# A minibinder against a MerR-type helix-turn-helix protein

The target is a MerR-type helix-turn-helix domain-containing protein from the bacterial candidate phyla, and the sequence used may be just one domain of it. The site comprised an exposed strand near its N-terminus, the start of the following helix, and a neighboring pair of strands with their connecting loop.

Target sequence: MAREKIRFLTIKEAAIFLGISPQTLRLWDKNGMLKPADKGKKNGYRFYCISDLQRFKQSHKAKKYLTTKKQNQKPTR

Starting binder, 68 residues: SDIEIEVVGDPDDDDAINVLIALMERLIRALKREGKADDLEEEFEEAVSKGGSFESFMKLLNKIVKAL

Binding was never measured; every structure and outcome here is a computer prediction.

Initially, the binder's first strand paired with target E4, I6 and F8 through backbone hydrogen bonds, while its first helix lay across target F8, F47 and Y45. In each round, a script made replacements in the running best, and the variant was compared with that design.

## The paired strands and the helix beside them

Round 1 tried V8->L/D15->Q, and binding to the target probably deteriorated. On the binder's strand, L8 behaved like valine, touching target R7 and L9 and keeping its backbone bond to target F8. On the helix, Q15 still rested against target Y45 and reached target T10, but lost aspartate's hydrogen bond to Y45 and salt bridge to target K12. Those losses may have outweighed a new contact between binder E25 and target K42, though neither replacement was tested alone.

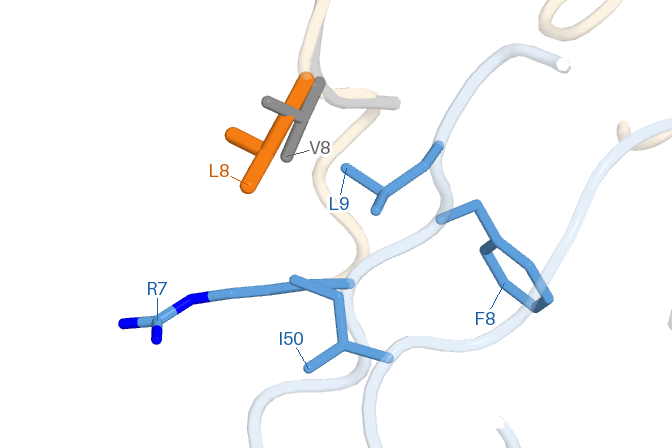
V8->L beside target R7, F8 and L9, with the old side chain gray, the new one orange and target residues blue. These views use one predicted model apiece and draw its polar contacts as dashes; the discussion ignores those that don't recur across predictions.

In round 2, I3->M/N18->D/A22->K/R26->F pushed predicted binding sharply downward, leaving no reliable pose. Binder I3 had touched target I6, N18 had met target N43 and Y45, A22 had sat against target F47, and R26 had paired with target D38. A long, charged lysine could be a poor fit against an aromatic ring, and phenylalanine offers an aspartate no polar partner.

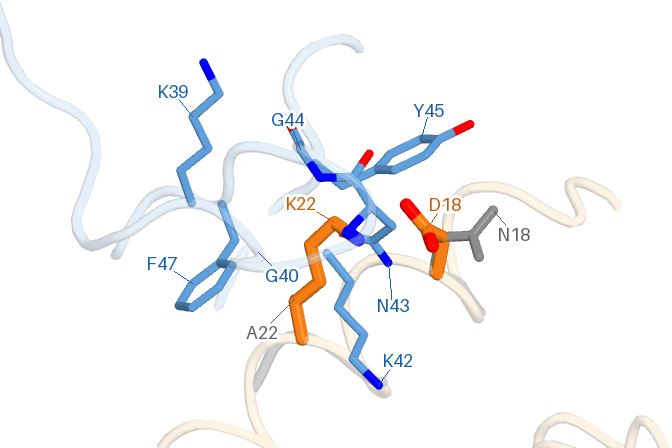
A22->K and N18->D overlaid on the earlier design's pose, near target N43, Y45 and F47.

Round 3 brought V19->K/I21->N/E25->P/R26->K, which I read as a large predicted loss for binding. The variant could not be placed with confidence. Lysine put a charge where binder V19 had nestled against target T10 and F47, and proline may have disrupted the helix. Binder I21 and E25 had only grazed the target's loop, and K26 retained the positive charge that had faced target D38.

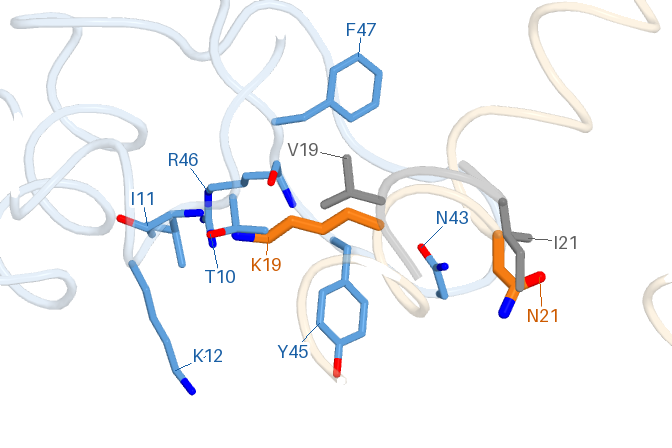
V19->K and I21->N overlaid on the earlier design's pose, near target T10, N43, Y45 and F47.

In round 4 of our computational screen, E4->V/E6->I/A16->G/R26->M was predicted to weaken binding greatly. No dependable complex emerged. Binder E4 had lain against target K5, while binder E6 had formed salt bridges with target K5 and R7, so an acidic strand became greasy opposite a basic one. Methionine also removed the charge facing target D38, and glycine, near target T10, may have loosened the helix.

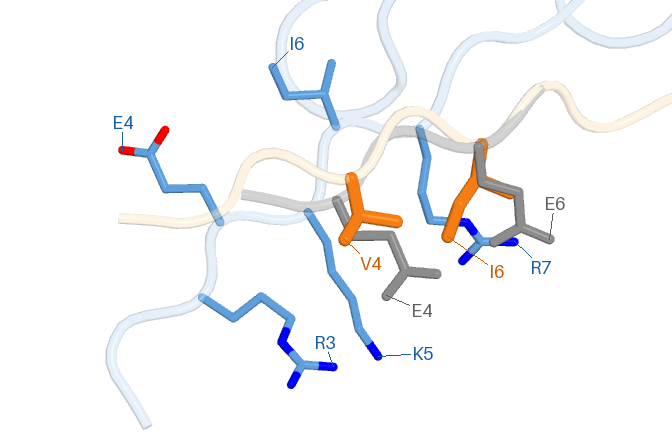
E6->I and E4->V opposite the target stretch from R3 to R7.

Modeling of round 5 suggested that, upon E6->I/R29->N, the binder lost affinity for the target. Binder I6 preserved the backbone pairing and touched target R7, but the salt bridges were gone. The shorter binder N29 no longer reached target K41. Because this variant stayed docked, E6->I alone probably did not explain the previous round's collapse.

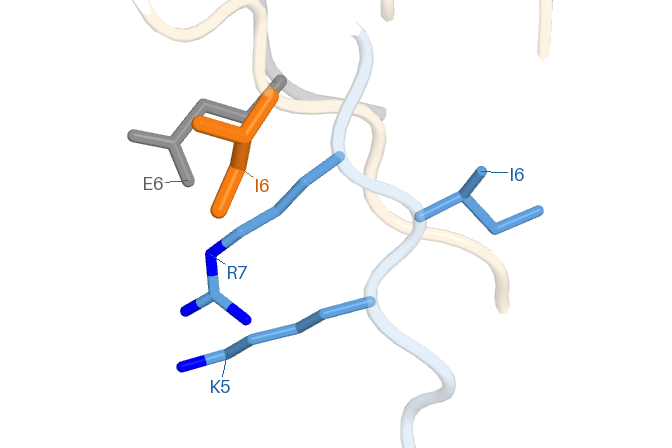
E6->I beside target K5, I6 and R7.

## The N-terminal edge and the aromatic patch

For round 6's D2->N/L23->I variant, binding probably improved greatly, and it became the running best. Binder N2 kept the backbone bond to target E4 and now lay against target R3. In the helix, I23 touched target F8 and F47 just as leucine had, and binder D15 settled against target K12. The branched isoleucine may have fitted the rings more snugly, but these modest contact changes did not explain so large a gain.

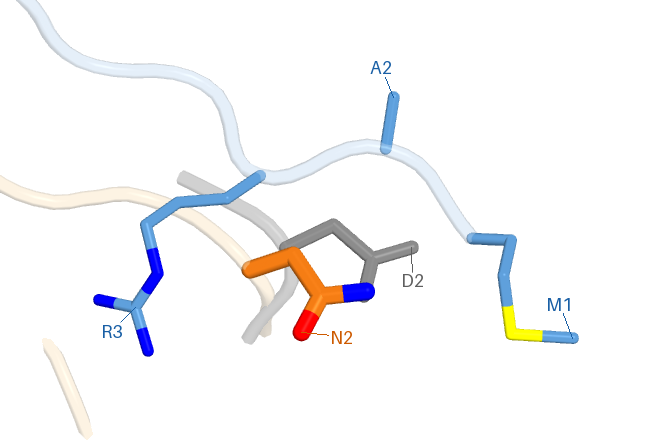
D2->N beside target M1, A2 and R3.

Round 7's E6->Y/D15->K drove predicted binding steeply downward. Its pose was too uncertain to interpret. Tyrosine removed the acid serving target K5 and R7, while lysine put a positive charge where binder D15 had paired with target K12. Both plausibly spoiled the match to this basic surface.

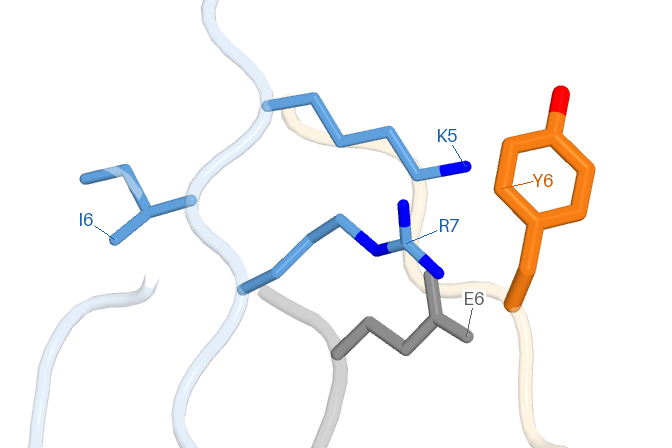
E6->Y overlaid on the earlier design's pose, beside target K5, I6 and R7.

Round 8 tested V7->A/D15->P/V19->L/R29->K, to my eye a major loss for modeled binding. No convincing pose remained. Proline could not reproduce binder D15's bonds to target K12 and Y45, and leucine may have crowded valine's place against target T10 and F47. Binder V7 had only brushed target F8, and lysine shortened the side chain reaching target K41.

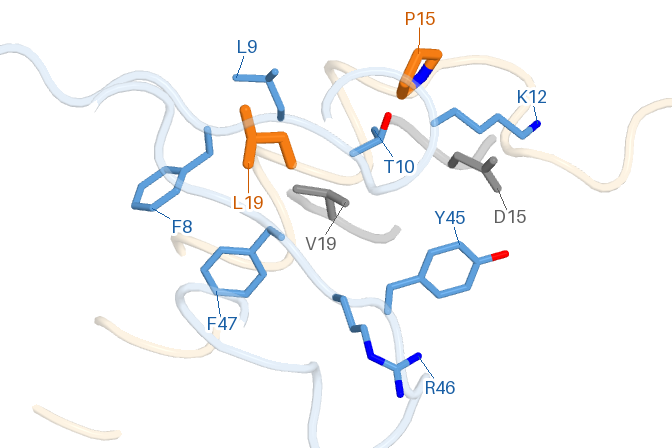
D15->P and V19->L overlaid on the earlier design's pose, near target T10, K12, Y45 and F47.

In round 9, N2->V/V7->L/N18->W/A22->V was predicted to weaken binding severely. The model found no trustworthy arrangement. Every replacement added hydrophobic bulk: binder position 2 faced target R3, position 7 skimmed target F8, position 18 met target N43 and Y45, and position 22 faced target F47. Crowding at the last two sites was one possible cause.

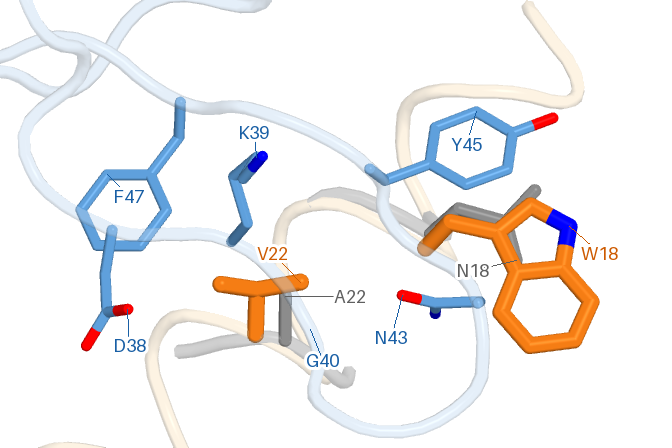
A22->V and N18->W near target N43, Y45 and F47.

## The rim of the site and the helix face

Modeling of round 10 suggested that, upon V7->K/D13->N, the binder lost much of its affinity, and its placement became unreliable. Binder V7 and D13 had made only glancing contact with target F8 and K12, respectively, so contacts explained little. Shifting the binder's charge in the positive direction may have been costly against a basic target.

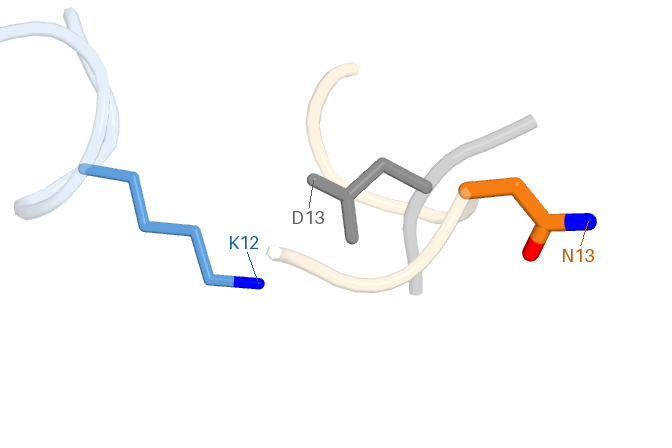
D13->N overlaid on the earlier design's pose, beside target K12.

For round 11's N18->R/E45->A variant, binding probably deteriorated badly. No pose could be trusted. Binder E45, on the second helix, had no lasting target contact, whereas N18 had a backbone hydrogen bond with target N43 and rested on target Y45. The long arginine was therefore the likelier culprit, although losing an acid could also have mattered.

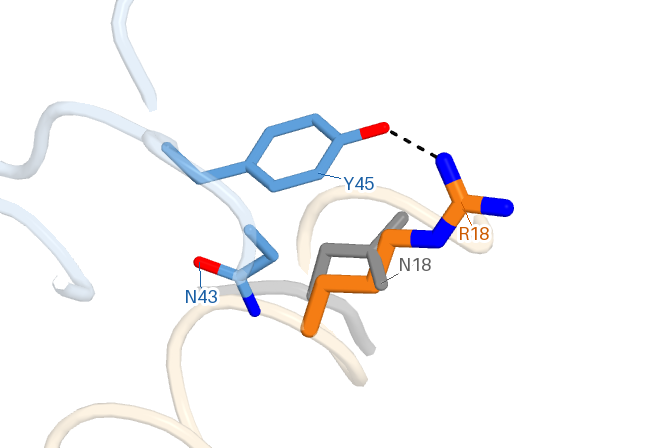
N18->R beside target N43 and Y45.

In round 12, I5->L/V19->S sent predicted binding far downward, without a well-defined complex. Binder I5 had pressed against target F8, and V19 against target T10 and F47. Leucine changed the shape of one hydrophobic contact, while the small, polar serine probably left the other underfilled.

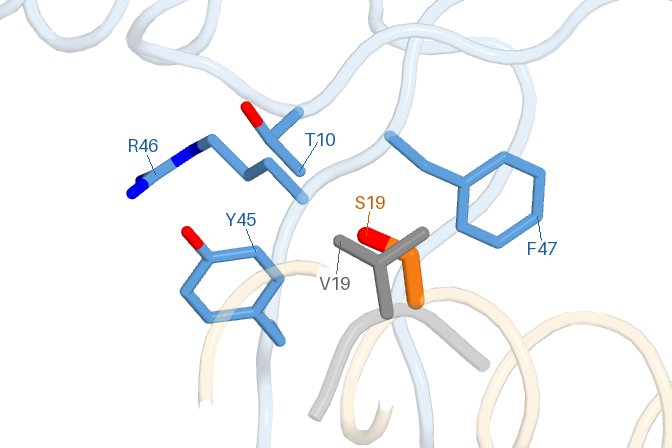
V19->S near target T10, Y45, R46 and F47.

Round 13 introduced M24->S/L27->F, which I count as a predicted gain for binding, and both replacements were carried forward. Binder position 24 stayed clear of the target, but F27 reached target F8, which leucine had not. Contact between the aromatic rings was a plausible source of the gain. Binder V8, V19 and R26 also picked up contacts with target E13, Y45 and F47, respectively, while D15 eased away from target K12 but kept its salt bridge.

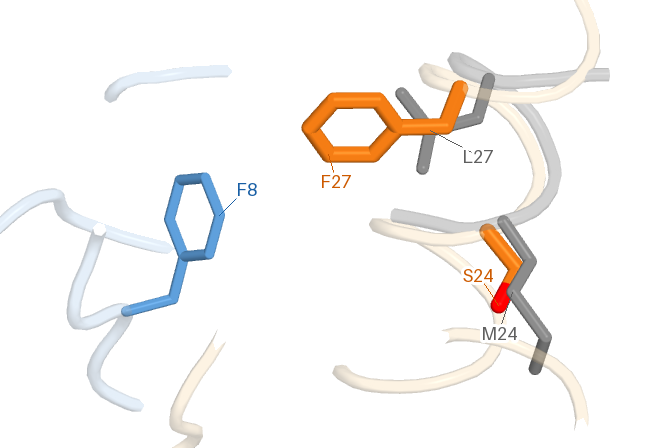
L27->F and M24->S, shown with target F8.

In round 14, D15->Y/I21->Q was predicted to leave binding essentially unchanged, and it was not adopted. Binder Y15 gave up the salt bridge and hydrogen bond but spread across target I11, K12 and Y45, and binder V8 gained a backbone bond to target T10. Binder Q21, like isoleucine, only skimmed target N43. Broader packing apparently compensated, so an acid at position 15 was not indispensable.

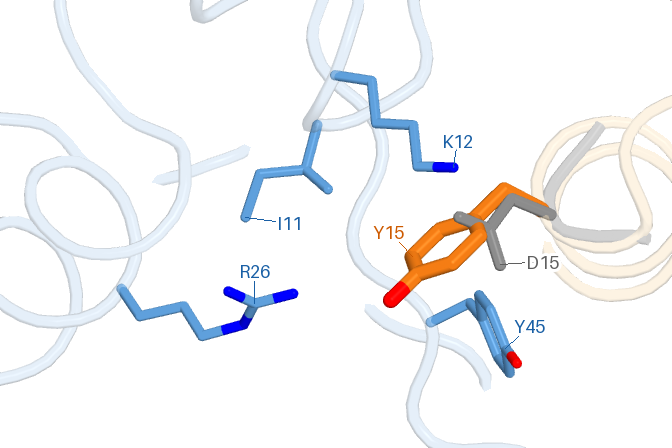
D15->Y among target I11, K12, R26 and Y45.

## The helix end and the outer surface

Modeling of round 15 suggested that, upon G9->A/D12->N/R26->H/A30->R, the binder gained affinity, making this the running best. Binder H26 exchanged arginine's salt bridge to target D38 for a hydrogen bond and stayed against target F47. A compact polar ring may suit a position between an acid and an aromatic residue. Binder E25 also gained contact with target K41, A9 lightly touched target T10 and E13, and N12 and R30 made no lasting contact. The gain could not be assigned to one replacement.

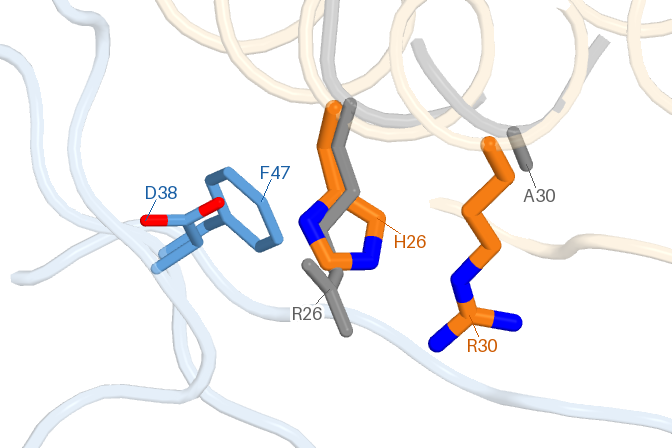
R26->H and A30->R, shown with target D38 and F47.

For round 16's E46->R/E55->D variant, binding probably persisted unchanged, and the running best stood. These positions, on the binder's second and third helices, did not engage the target before or after, which likely explained why even a charge reversal was tolerated.

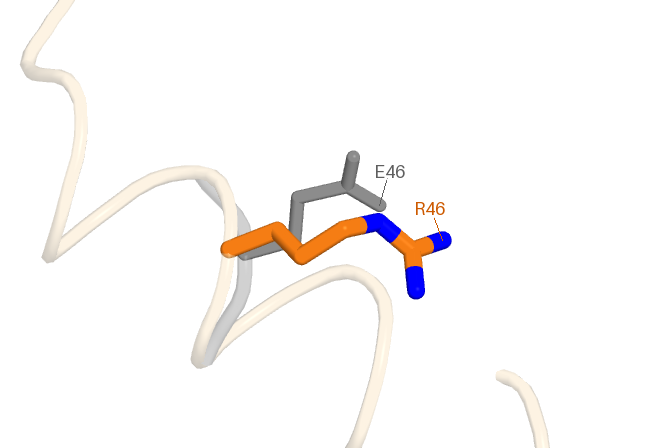
E46->R, with no target residue close enough to be drawn.

In round 17, E4->D/D10->E/V19->I/F27->L pushed predicted binding strongly downward. Binder D4 kept the backbone pairing and a salt bridge to target R3, and E10 remained marginal to target E13. However, binder L27 lost contact with target F8, and I19 met target L9, T10 and F47 where valine had met T10 and Y45. New contacts from binder F44 and V48 to target K42 hinted that the binder had shifted, perhaps because its hydrophobic face fitted differently.

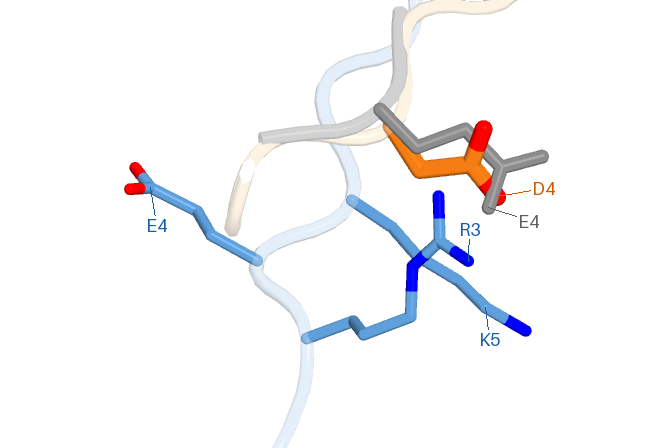
E4->D beside target R3, E4 and K5.

Round 18's I28->L/K63->R was, as I see it, a non-event for predicted binding, and was not kept. Both replacements were conservative, and neither position held on to the target. Binder E25 lost its contact with target K41 at no evident cost.

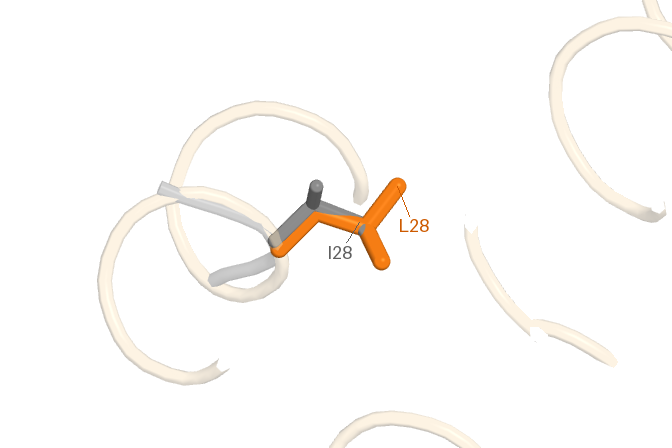
I28->L, with no target residue near enough to appear.

In round 19, A9->S/N18->F/H26->Q/F27->E was predicted to weaken binding drastically. The complex no longer had a credible pose. Phenylalanine removed the polar side chain of binder N18, by then hydrogen-bonded to target Y45. Glutamine replaced the ring between target D38 and F47, and glutamate put a charge against target F8. Any of these could have hurt, whereas binder A9 had been peripheral.

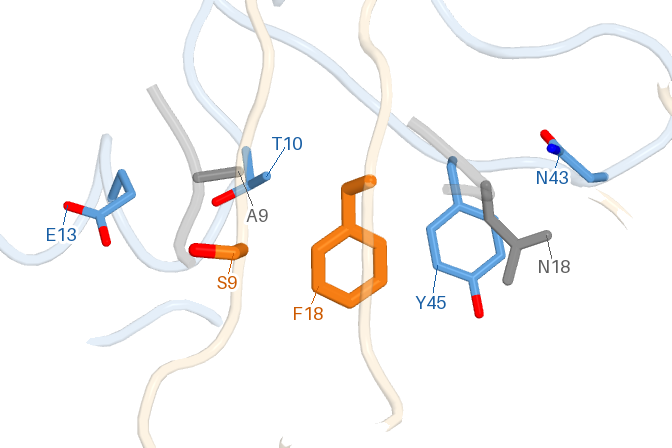
N18->F and A9->S overlaid on the earlier design's pose, near target T10, E13, N43 and Y45.

## The whole interface

The overall best came from round 15 and carried D2->N/G9->A/D12->N/L23->I/M24->S/R26->H/F27's founding replacement L27->F, together with A30->R. It had a confident modeled interface and was predicted to bind far better than the start.

Final binder: SNIEIEVVADPNDDDAINVLIAISEHFIRRLKREGKADDLEEEFEEAVSKGGSFESFMKLLNKIVKAL

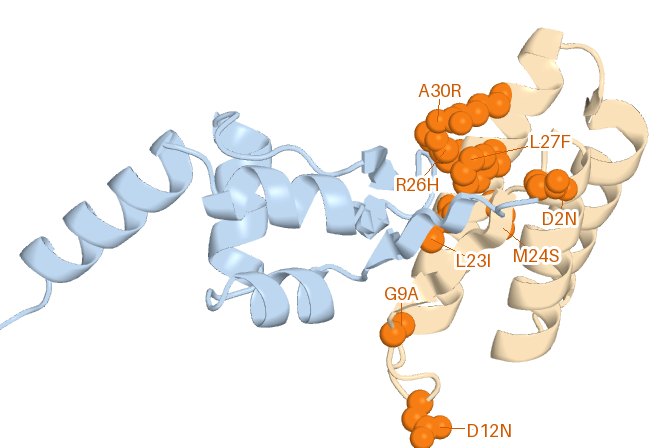
The final complex, with the target pale blue, the binder pale orange and side chains that differ from the start as orange spheres.

The predictions favored a binder strand that paired with target E4, I6 and F8, with N2 at its entrance and acids at binder positions 4 and 6 facing target R3, K5 and R7. They favored covering target F8 and F47 with binder I5, A22, I23 and F27. Binder N18 and V19, against target Y45, appeared especially particular: every variant that changed either fared far worse, though always with other replacements present.

Around that center, the modeled interface suited a polar H26 at target D38, an R29 reaching target D38 and K41, an acidic D13 near target K12, and aspartate or tyrosine at binder position 15. The predictions argued against positive charges near target K12, charges on the aromatic patch, prolines in the contact helix, and extra bulk at binder positions 18, 19 and 22.